# Antibody design against a Clostridium heavy-metal-associated domain

The target is a heavy-metal-associated domain protein from Clostridium. The site combines helical surface with neighboring loops, and the binder is an antibody Fv.

Target sequence: MKTKITVNGMSCMHCVNHVKECLSEFENVKSVEVDLDSKTAIVESEDKLDQDKVKTALDDYGYEAVAFEEI

Starting Fv: VH: QVQLVESGGGVVQPGRSLRLSCAASGFTFSKYFMHWVRQAPGKGLEWVAVILRYGSKQYYTDSVKGRFTISRDNSKNTLYLQMNTLRAEDTAVYYCARGDLIKGEGYIIYFDVWGKGTTVTVSS VL: DIQMTQSPSSLSASVGDRVTITCRASQSDIGSLNWYQQKPGKAPKLLIYAASSLHSGVPSRFSGSGSGTDFTLTISSLQPEDFATYYCQQAVIDSTTFGGGTKVEIK

Computed backbone of the complex, before any changes:
């Protein structure tokens, strides 16, 4: 399944790399694509993401997940 | 009232270890990234390491990777630097610094609070 | 690995002089560009963050400008307390680099 996550705080390619690394470390995640211009990550996973754990992991970097949208 | 105080510096022989501490007060420690920055005698500033708010990730300058470990204890408001396999070129004043992050348009990081420093001398 | 080249490495000036210090990054997309002042035996003090934003309590004679790879710190009228070493810094979450410093001395 695919989830589109809107992430505040991304401003450069370093931010993109951090978000990719952070989300890819979740065991059920198959792939992550991050778009700096739209401030979104597309996450392909085997099952539904734990939104609270994702928010906490991103907050460690200072990024804020503000929306989760199944697509 | 915001304060950072380093301790644990000293004189050691090459190959030995030291552990630095940085005690934080006057602010919510877990809100901030924490850094170590060093300055060799008569030289400029050199960034050493950062640890994220909850300590899940750490990043290091290349010259200390594999030898130094940055850590934090948010319940004690304390930052640490474990320095192993010390070399003469590690001789410096070591500062802890608070990394503030401004959210919104863009990603802005700066070091707004610094400790007084603690001196590490590595000599035979 | 981003390098920050600061120039000049030192300068001599008189009270009242306009002082300009430059900092050049080895690449663009460097995150935040910040400026610090350091006096002998003291920790650095933040002056300017995000290229041009003045930190709280810093006198208005200090200003920053620039973008991309070329950045400037200006002191419009040098005061006795401004004789110090100045550092630029680029910063992203996972790394930061300081320039080599510019020592501002009394002429």
């Amino acid at each position: 399944m695919k989830t589109k996550i809107t992430v505040n705080g991304m401003s450069c390619m370093h931010c993109v790399n951090h978000v990719k690394e952070c989300l890819s470390e979740f065991e059920n995640v198959k792939s992550v694509e991050v778009d700096l211009d739209s401030k979104t990550a597309i996450v392909e996973s085997e099952d539904k993401l734990d939104q609270d754990k994702v928010k906490t992991a991103l907050d460690d970097y200072g990024y804020e997940a503000v929306a989760f949208e199944e697509i | 009232q915001v304060q950072l105080v380093e301790s644990g510096g000293g004189v050691v022989q090459p190959g030995r270890s030291l552990r630095l501490s940085c005690a934080a007060s006057g602010f919510t420690f877990s809100k901030y990234f924490m850094h170590w920055v060093r300055q060799a005698p008569g030289k400029g500033l050199e960034w050493v390491a950062v640890i994220l708010r909850y300590g899940s990730k750490q990043y290091y300058t290349d010259s200390v990777k594999g030898r130094f470990t940055i850590s934090r204890d948010n319940s004690k408001n304390t930052l640490y630097l474990q320095m192993n396999t010390l070399r003469a070129e590690d001789t410096a004043v070591y500062y802890c610094a608070r990394g503030d992050l401004i959210k919104g348009e863009g990603y802005i990081i700066y070091f707004d609070v610094w400790g007084k420093g603690t001196t590490v001398t590595v000599s035979s | 690995d981003i390098q920050m080249t600061q120039s000049p490495s030192s300068l001599s000036a008189s009270v009242g002089d306009r002082v300009t210090i430059t900092c050049r990054a080895s690449q663009s997309d460097i995150g935040s560009l910040n400026w610090y002042q350091q006096k002998p035996g003291k920790a650095p003090k933040l002056l300017i963050y995000a290229a041009s934003s003045l930190h709280s309590g810093v006198p208005s004679r200090f200003s920053g400008s620039g973008s991309g790879t070329d950045f400037t710190l200006t002191i419009s009228s040098l005061q006795p307390e401004d004789f110090a070493t100045y550092y630029c810094q680029q910063a992203v979450i996972d790394s930061t680099t300081f320039g080599g410093g510019t020592k501002v001395e009394i002429k």

On the target, the site comprises His14, Cys15, His18, Glu25, Thr56, Ala57, Asp59, Asp60 and Tyr61 in helices, and Gly9, Ser11, Cys12, Gly62 and Tyr63 in loops.

Binder residues are marked HC (heavy chain) or LC (light chain) and numbered sequentially along each chain. Each trial makes a replacement in the incumbent, the best design so far. However plausible they look, all structures and binding effects here are computed, not measured.

## 1. HC Ser56→Ile

What happens when isoleucine replaces this small polar residue in CDR-H2?

The variant outperforms the starting design in silico and becomes the incumbent. Serine hydrogen-bonds to target Asp60 through both side chain and backbone. Isoleucine keeps the backbone bond and packs against target Thr56 and Asp60. The backbones of HC Gly55 and Lys57 now also bond to Asp60, although HC Leu101 leaves target Gly62. The added packing may settle the loop around the aspartate.

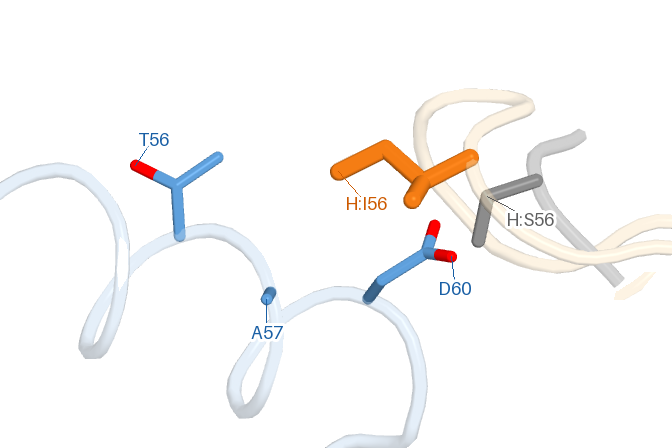
HC Ser56→Ile, with the old side chain in gray, the new one in orange, and target Thr56, Ala57 and Asp60 in blue. Here and below, any dashes link polar atoms that lie close in one sampled model; the text follows the consensus of the predictions, so the two can differ.

## 2. HC Gly104→Leu

How does leucine fare in place of this CDR-H3 glycine?

It is predicted to be neutral, so the incumbent stays. Glycine only grazes target Gly9, and leucine finds no lasting contact. Extra hydrophobic surface presumably offers little without a partner to bury it against.

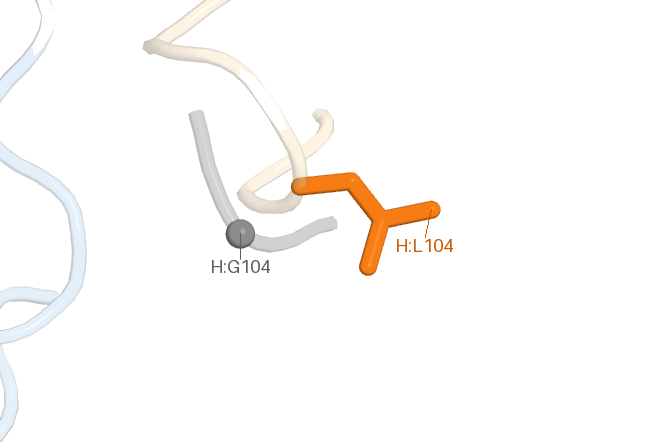
HC Gly104→Leu, with no target residue near enough to be drawn.

## 3. HC Tyr59→Trp

What does a larger aromatic ring do at this CDR-H2 position?

Tryptophan underperforms in silico and is dropped. Tyrosine rests against target Tyr61 and hydrogen-bonds to it and to target Glu21. Tryptophan retains only the packing, and the LC Asp29 backbone also loses its bond to target His14. The tyrosine hydroxyl seems to supply polar contacts that the indole cannot reproduce.

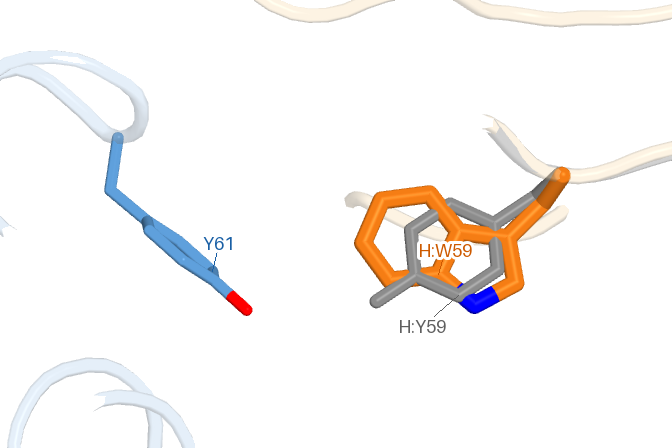
HC Tyr59→Trp beside target Tyr61, with the old binder superimposed on the new pose.

## 4. HC Leu52→Phe

How does the design respond when this CDR-H2 leucine becomes phenylalanine?

The replacement is predicted to be strongly deleterious, and leucine stays. Leucine lies against target Asp60 and Tyr61. The variant cannot be placed reliably on the target, so its contacts are unknown. A rigid ring may be too bulky for this spot.

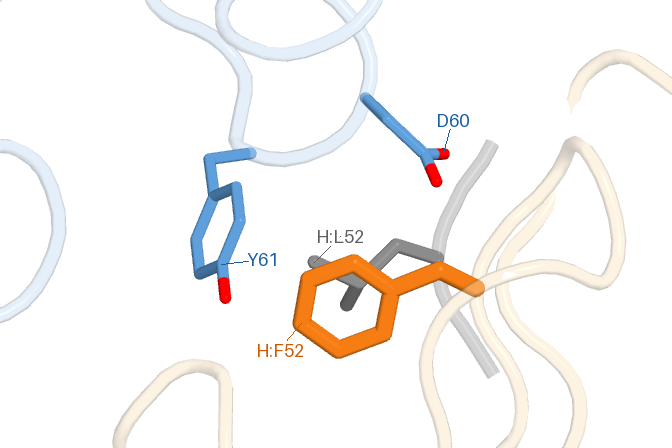
HC Leu52→Phe with target Asp60 and Tyr61.

## 5. HC Tyr107→Thr

What follows from shrinking this CDR-H3 tyrosine to threonine?

The variant roughly matches the incumbent in silico and is not adopted. Tyrosine packs against target Cys15, whereas threonine contacts target Ser11 and Cys12 and hydrogen-bonds to the serine. This looks like an even trade, suggesting that the ring is dispensable when other contacts compensate.

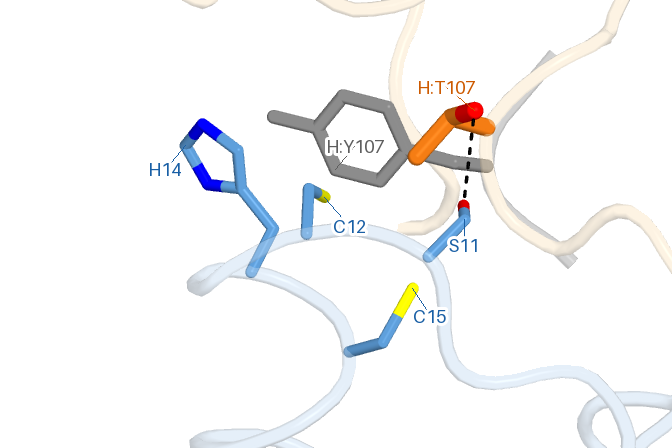
HC Tyr107→Thr with target Ser11, Cys12, His14 and Cys15.

## 6. HC Leu52→Lys

What is the effect of a positive charge at this CDR-H2 position?

Lysine underperforms in silico by a wide margin and is discarded. It might seem a natural partner for target Asp60, but leucine's role is to pack against that residue and target Tyr61, and the variant yields no trustworthy pose. Together with phenylalanine, this suggests a need for a compact aliphatic side chain.

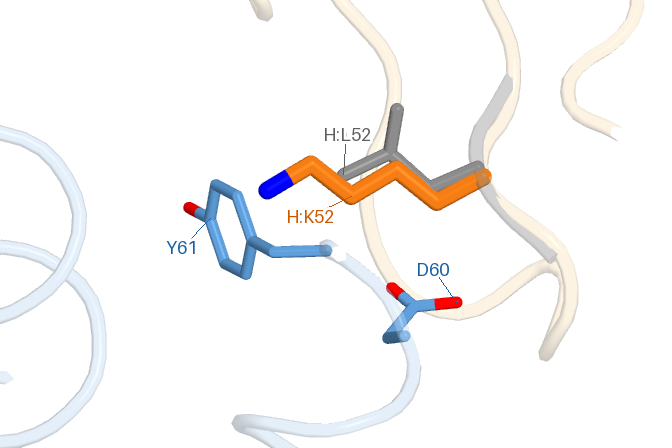
HC Leu52→Lys near target Asp60 and Tyr61, with the variant superimposed on the earlier design's pose.

## 7. LC Ile93→Trp

How does tryptophan compare with isoleucine here in CDR-L3?

It is predicted to be deleterious, leaving the incumbent in place. Both side chains lean on target His18 and Tyr61, so the bulk brings no new partner. Meanwhile, the HC Gly55 backbone loses its bond to target Asp60. The larger ring may shift the fit enough to disturb CDR-H2.

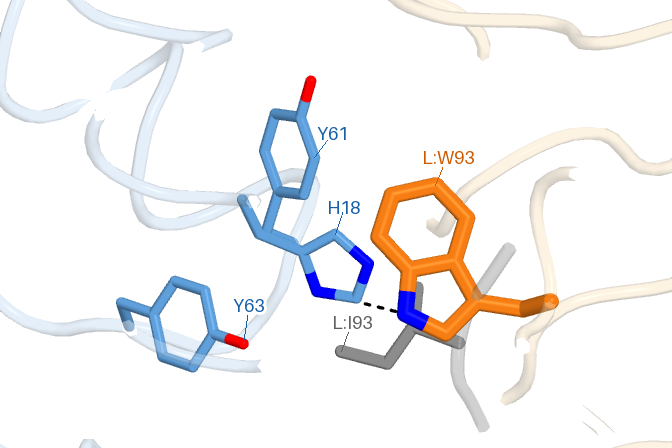
LC Ile93→Trp with target His18, Tyr61 and Tyr63.

## 8. HC Lys57→Gln

What happens when this CDR-H2 lysine gives way to an uncharged amide?

The variant underperforms in silico, so lysine remains. Lysine forms salt bridges with target Glu21 and Glu25, which glutamine reduces to a hydrogen bond with Glu25. Packing against target Tyr61 and the backbone bond to target Asp60 survive. Elsewhere, bonds from HC Tyr59 to target Glu21 and from LC Asp29 to target His14 disappear. This acidic patch appears to prefer a positive partner.

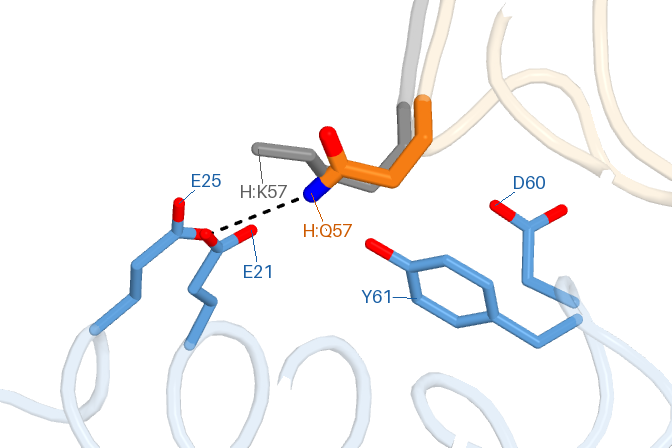
HC Lys57→Gln with target Glu21, Glu25, Asp60 and Tyr61.

## 9. LC Val92→Trp

What comes of exchanging this CDR-L3 valine for tryptophan?

The replacement is predicted to be beneficial and joins HC Ile56 in the incumbent. Valine and tryptophan both pack against target His14, and the LC Asp29 backbone bond to that histidine is lost, so the contacts alone do not explain the gain. Possibly the broad indole covers the histidine ring more fully.

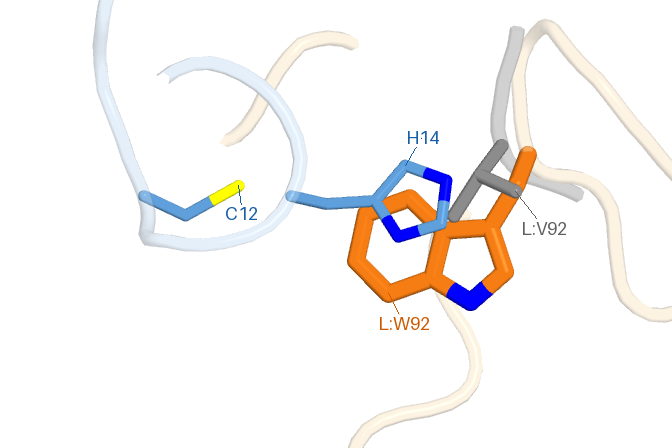
LC Val92→Trp with target Cys12 and His14.

## 10. HC Gly106→Leu

What does adding a leucine side chain do at this point in CDR-H3?

The predicted effect is neutral, and glycine is retained. Its backbone hydrogen-bonds to target Ser11, while leucine instead packs against target Gly9, Gly62 and Tyr63. HC Tyr54 also loses touch with target Thr56. The gains and losses plausibly cancel.

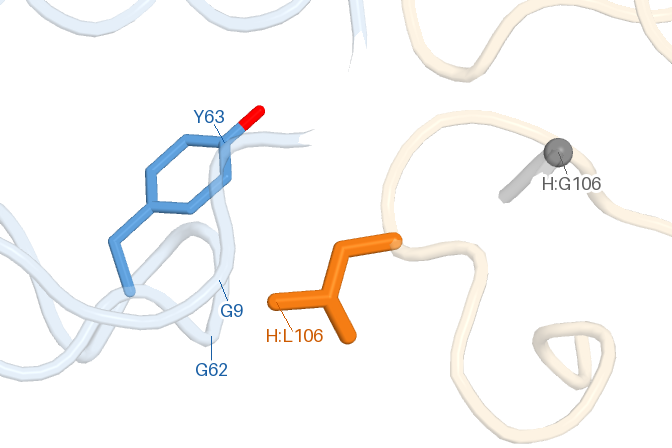
HC Gly106→Leu near target Gly9, Gly62 and Tyr63, with the old binder overlaid on the new pose.

## 11. HC Tyr54→Asn

How does asparagine fare in place of this CDR-H2 tyrosine?

It greatly underperforms in silico and is not kept. Tyrosine lies across target Thr56, Asp59 and Asp60, hydrogen-bonding to Asp59 and, through its backbone, to Asp60. Asparagine keeps only the Asp60 contacts. HC Arg53 loses part of its hold on that aspartate and HC Gly55 loses its bond, though LC Asp94 gains one to target His18. The ring probably both covers the helix and supports the surrounding loop.

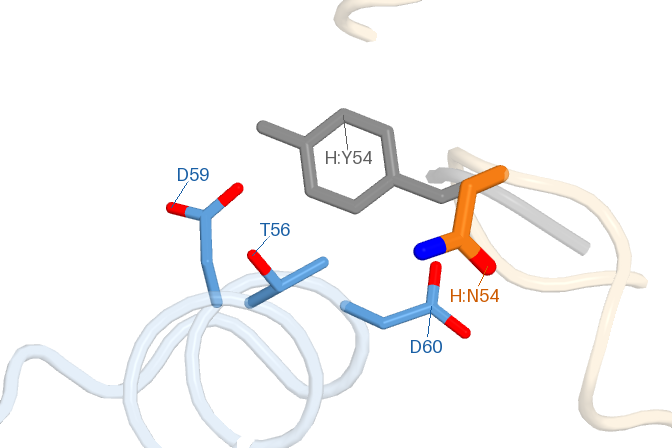
HC Tyr54→Asn with target Thr56, Asp59 and Asp60.

## 12. HC Tyr107→Asn

What does the same exchange do in CDR-H3?

It is predicted to be strongly deleterious, and the incumbent stands. Tyrosine's packing against target Cys15 gives way to contact with target Gly9 and a hydrogen bond to the target Gly62 backbone. LC Asp94 gains contacts with target His14 and His18, but HC Gly55 lets go of target Asp60. Since threonine is tolerated, losing the ring is unlikely to be the whole cause; asparagine may draw the loop into a less favorable position.

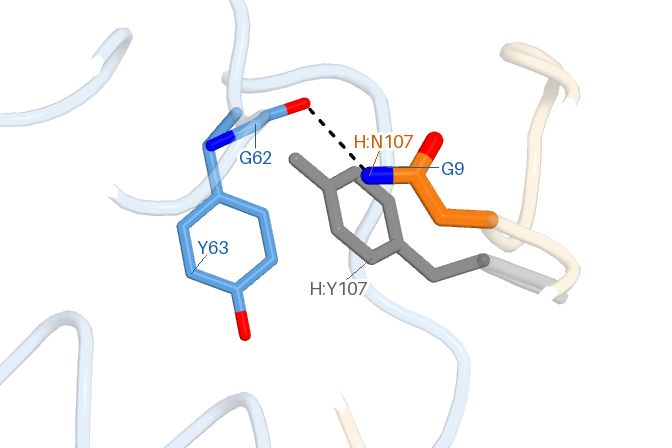
HC Tyr107→Asn near target Gly9, Gly62 and Tyr63, with the old binder superimposed on the new pose.

## 13. HC Tyr107→Asp

How does a negatively charged side chain behave at the same position?

Aspartate outperforms tyrosine in silico and enters the incumbent alongside HC Ile56 and LC Trp92. It preserves the packing against target Cys15 and adds hydrogen bonds to that residue's backbone and to target His18 and Tyr63. Asparagine is nearly the same size, so the difference probably lies in the carboxylate, which is well suited to accepting bonds from a cluster of donors.

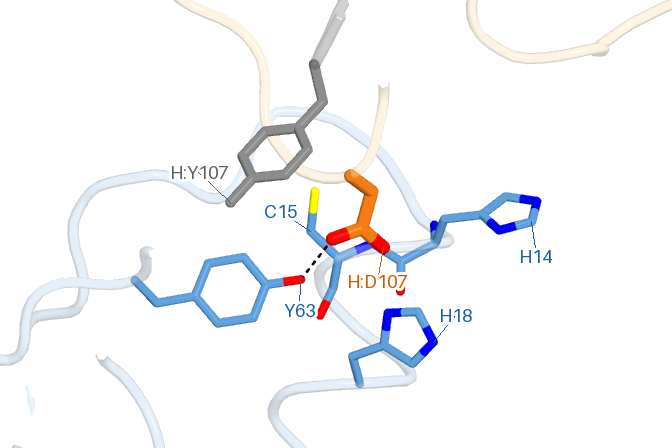
HC Tyr107→Asp near target His14, Cys15, His18 and Tyr63, with the old binder overlaid on the new pose.

## 14. HC Ile56→His

What happens when histidine takes over this CDR-H2 position?

The variant underperforms heavily in silico, so isoleucine stays. Isoleucine packs against target Thr56 and Asp60 and makes a backbone bond to Asp60, which histidine merely brushes. HC Arg53 and Gly55 also lose contacts with Asp60. New contacts from HC Gly106 to target Gly9 and from HC Asp107 to target His18 and Tyr61 apparently cannot compensate. The imidazole may fit this turn less well than either serine or isoleucine.

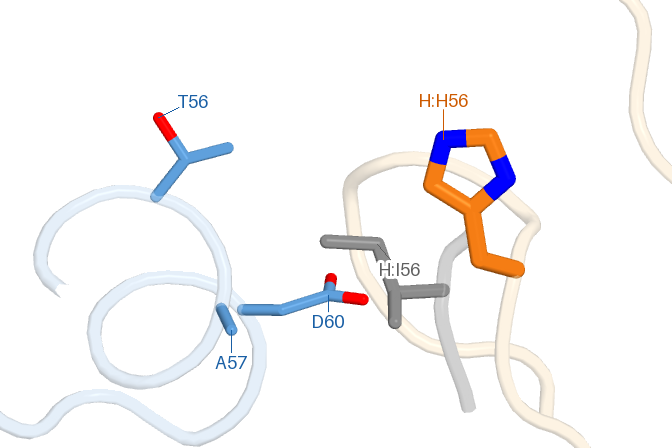
HC Ile56→His with target Thr56, Ala57 and Asp60.

## 15. HC Tyr54→Leu

How does an aliphatic side chain compare with this CDR-H2 tyrosine?

Leucine is predicted to be strongly deleterious and is rejected. Like asparagine, it holds target Asp60 but gives up target Thr56 and Asp59. HC Arg53 loses some contact with Asp60 and HC Phe33 leaves target Tyr61, while CDR-H3 gains the same contacts as in the previous trial. Hydrophobicity alone seems unable to replace tyrosine's reach, flat ring and hydroxyl.

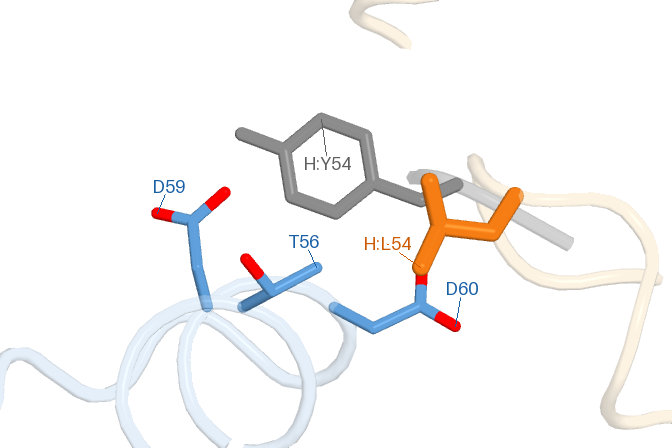
HC Tyr54→Leu with target Thr56, Asp59 and Asp60.

## What this target wants from a binder

The best design overall carries HC Ser56→Ile, LC Val92→Trp and HC Tyr107→Asp. It far outperforms the starting design in silico, and its interface is predicted with confidence.

Final Fv: VH: QVQLVESGGGVVQPGRSLRLSCAASGFTFSKYFMHWVRQAPGKGLEWVAVILRYGIKQYYTDSVKGRFTISRDNSKNTLYLQMNTLRAEDTAVYYCARGDLIKGEGDIIYFDVWGKGTTVTVSS VL: DIQMTQSPSSLSASVGDRVTITCRASQSDIGSLNWYQQKPGKAPKLLIYAASSLHSGVPSRFSGSGSGTDFTLTISSLQPEDFATYYCQQAWIDSTTFGGGTKVEIK

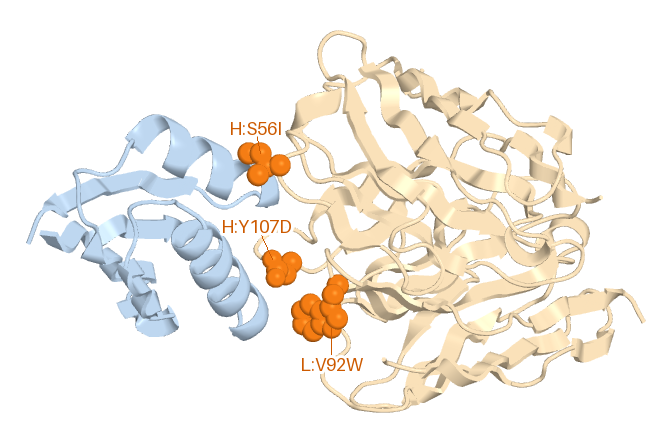
The whole final complex, with the target in pale blue, the binder in pale orange and side chains that differ from the start as orange spheres.

The predictions favor a CDR-H2 loop fitted closely around target Asp60, held by backbone hydrogen bonds from HC Arg53 through Lys57. The preferred side chains are leucine at HC 52, tyrosine at HC 54 and branched, nonpolar isoleucine at HC 56. Positive charges meet the target's acids, HC Arg53 at Asp59 and HC Lys57 at Glu25, while HC Phe33 packs against target Tyr61 and HC Tyr59 hydrogen-bonds to it.

Across the site, the predictions favor a short carboxylate at HC 107 for target Cys15, His18 and Tyr63, and a broad aromatic at LC 92 for target His14. LC Asp94 also engages target His18, and HC Glu105 and Gly106 bond to target Ser11.

Leucine at HC 104 or 106 brings no predicted gain. The predictions disfavor tryptophan at HC 59 or LC 93 and uncharged glutamine at HC 57. They weigh most heavily against asparagine at HC 107 and against disturbing the residues around target Asp60, whether by phenylalanine or lysine at HC 52, asparagine or leucine at HC 54, or histidine at HC 56.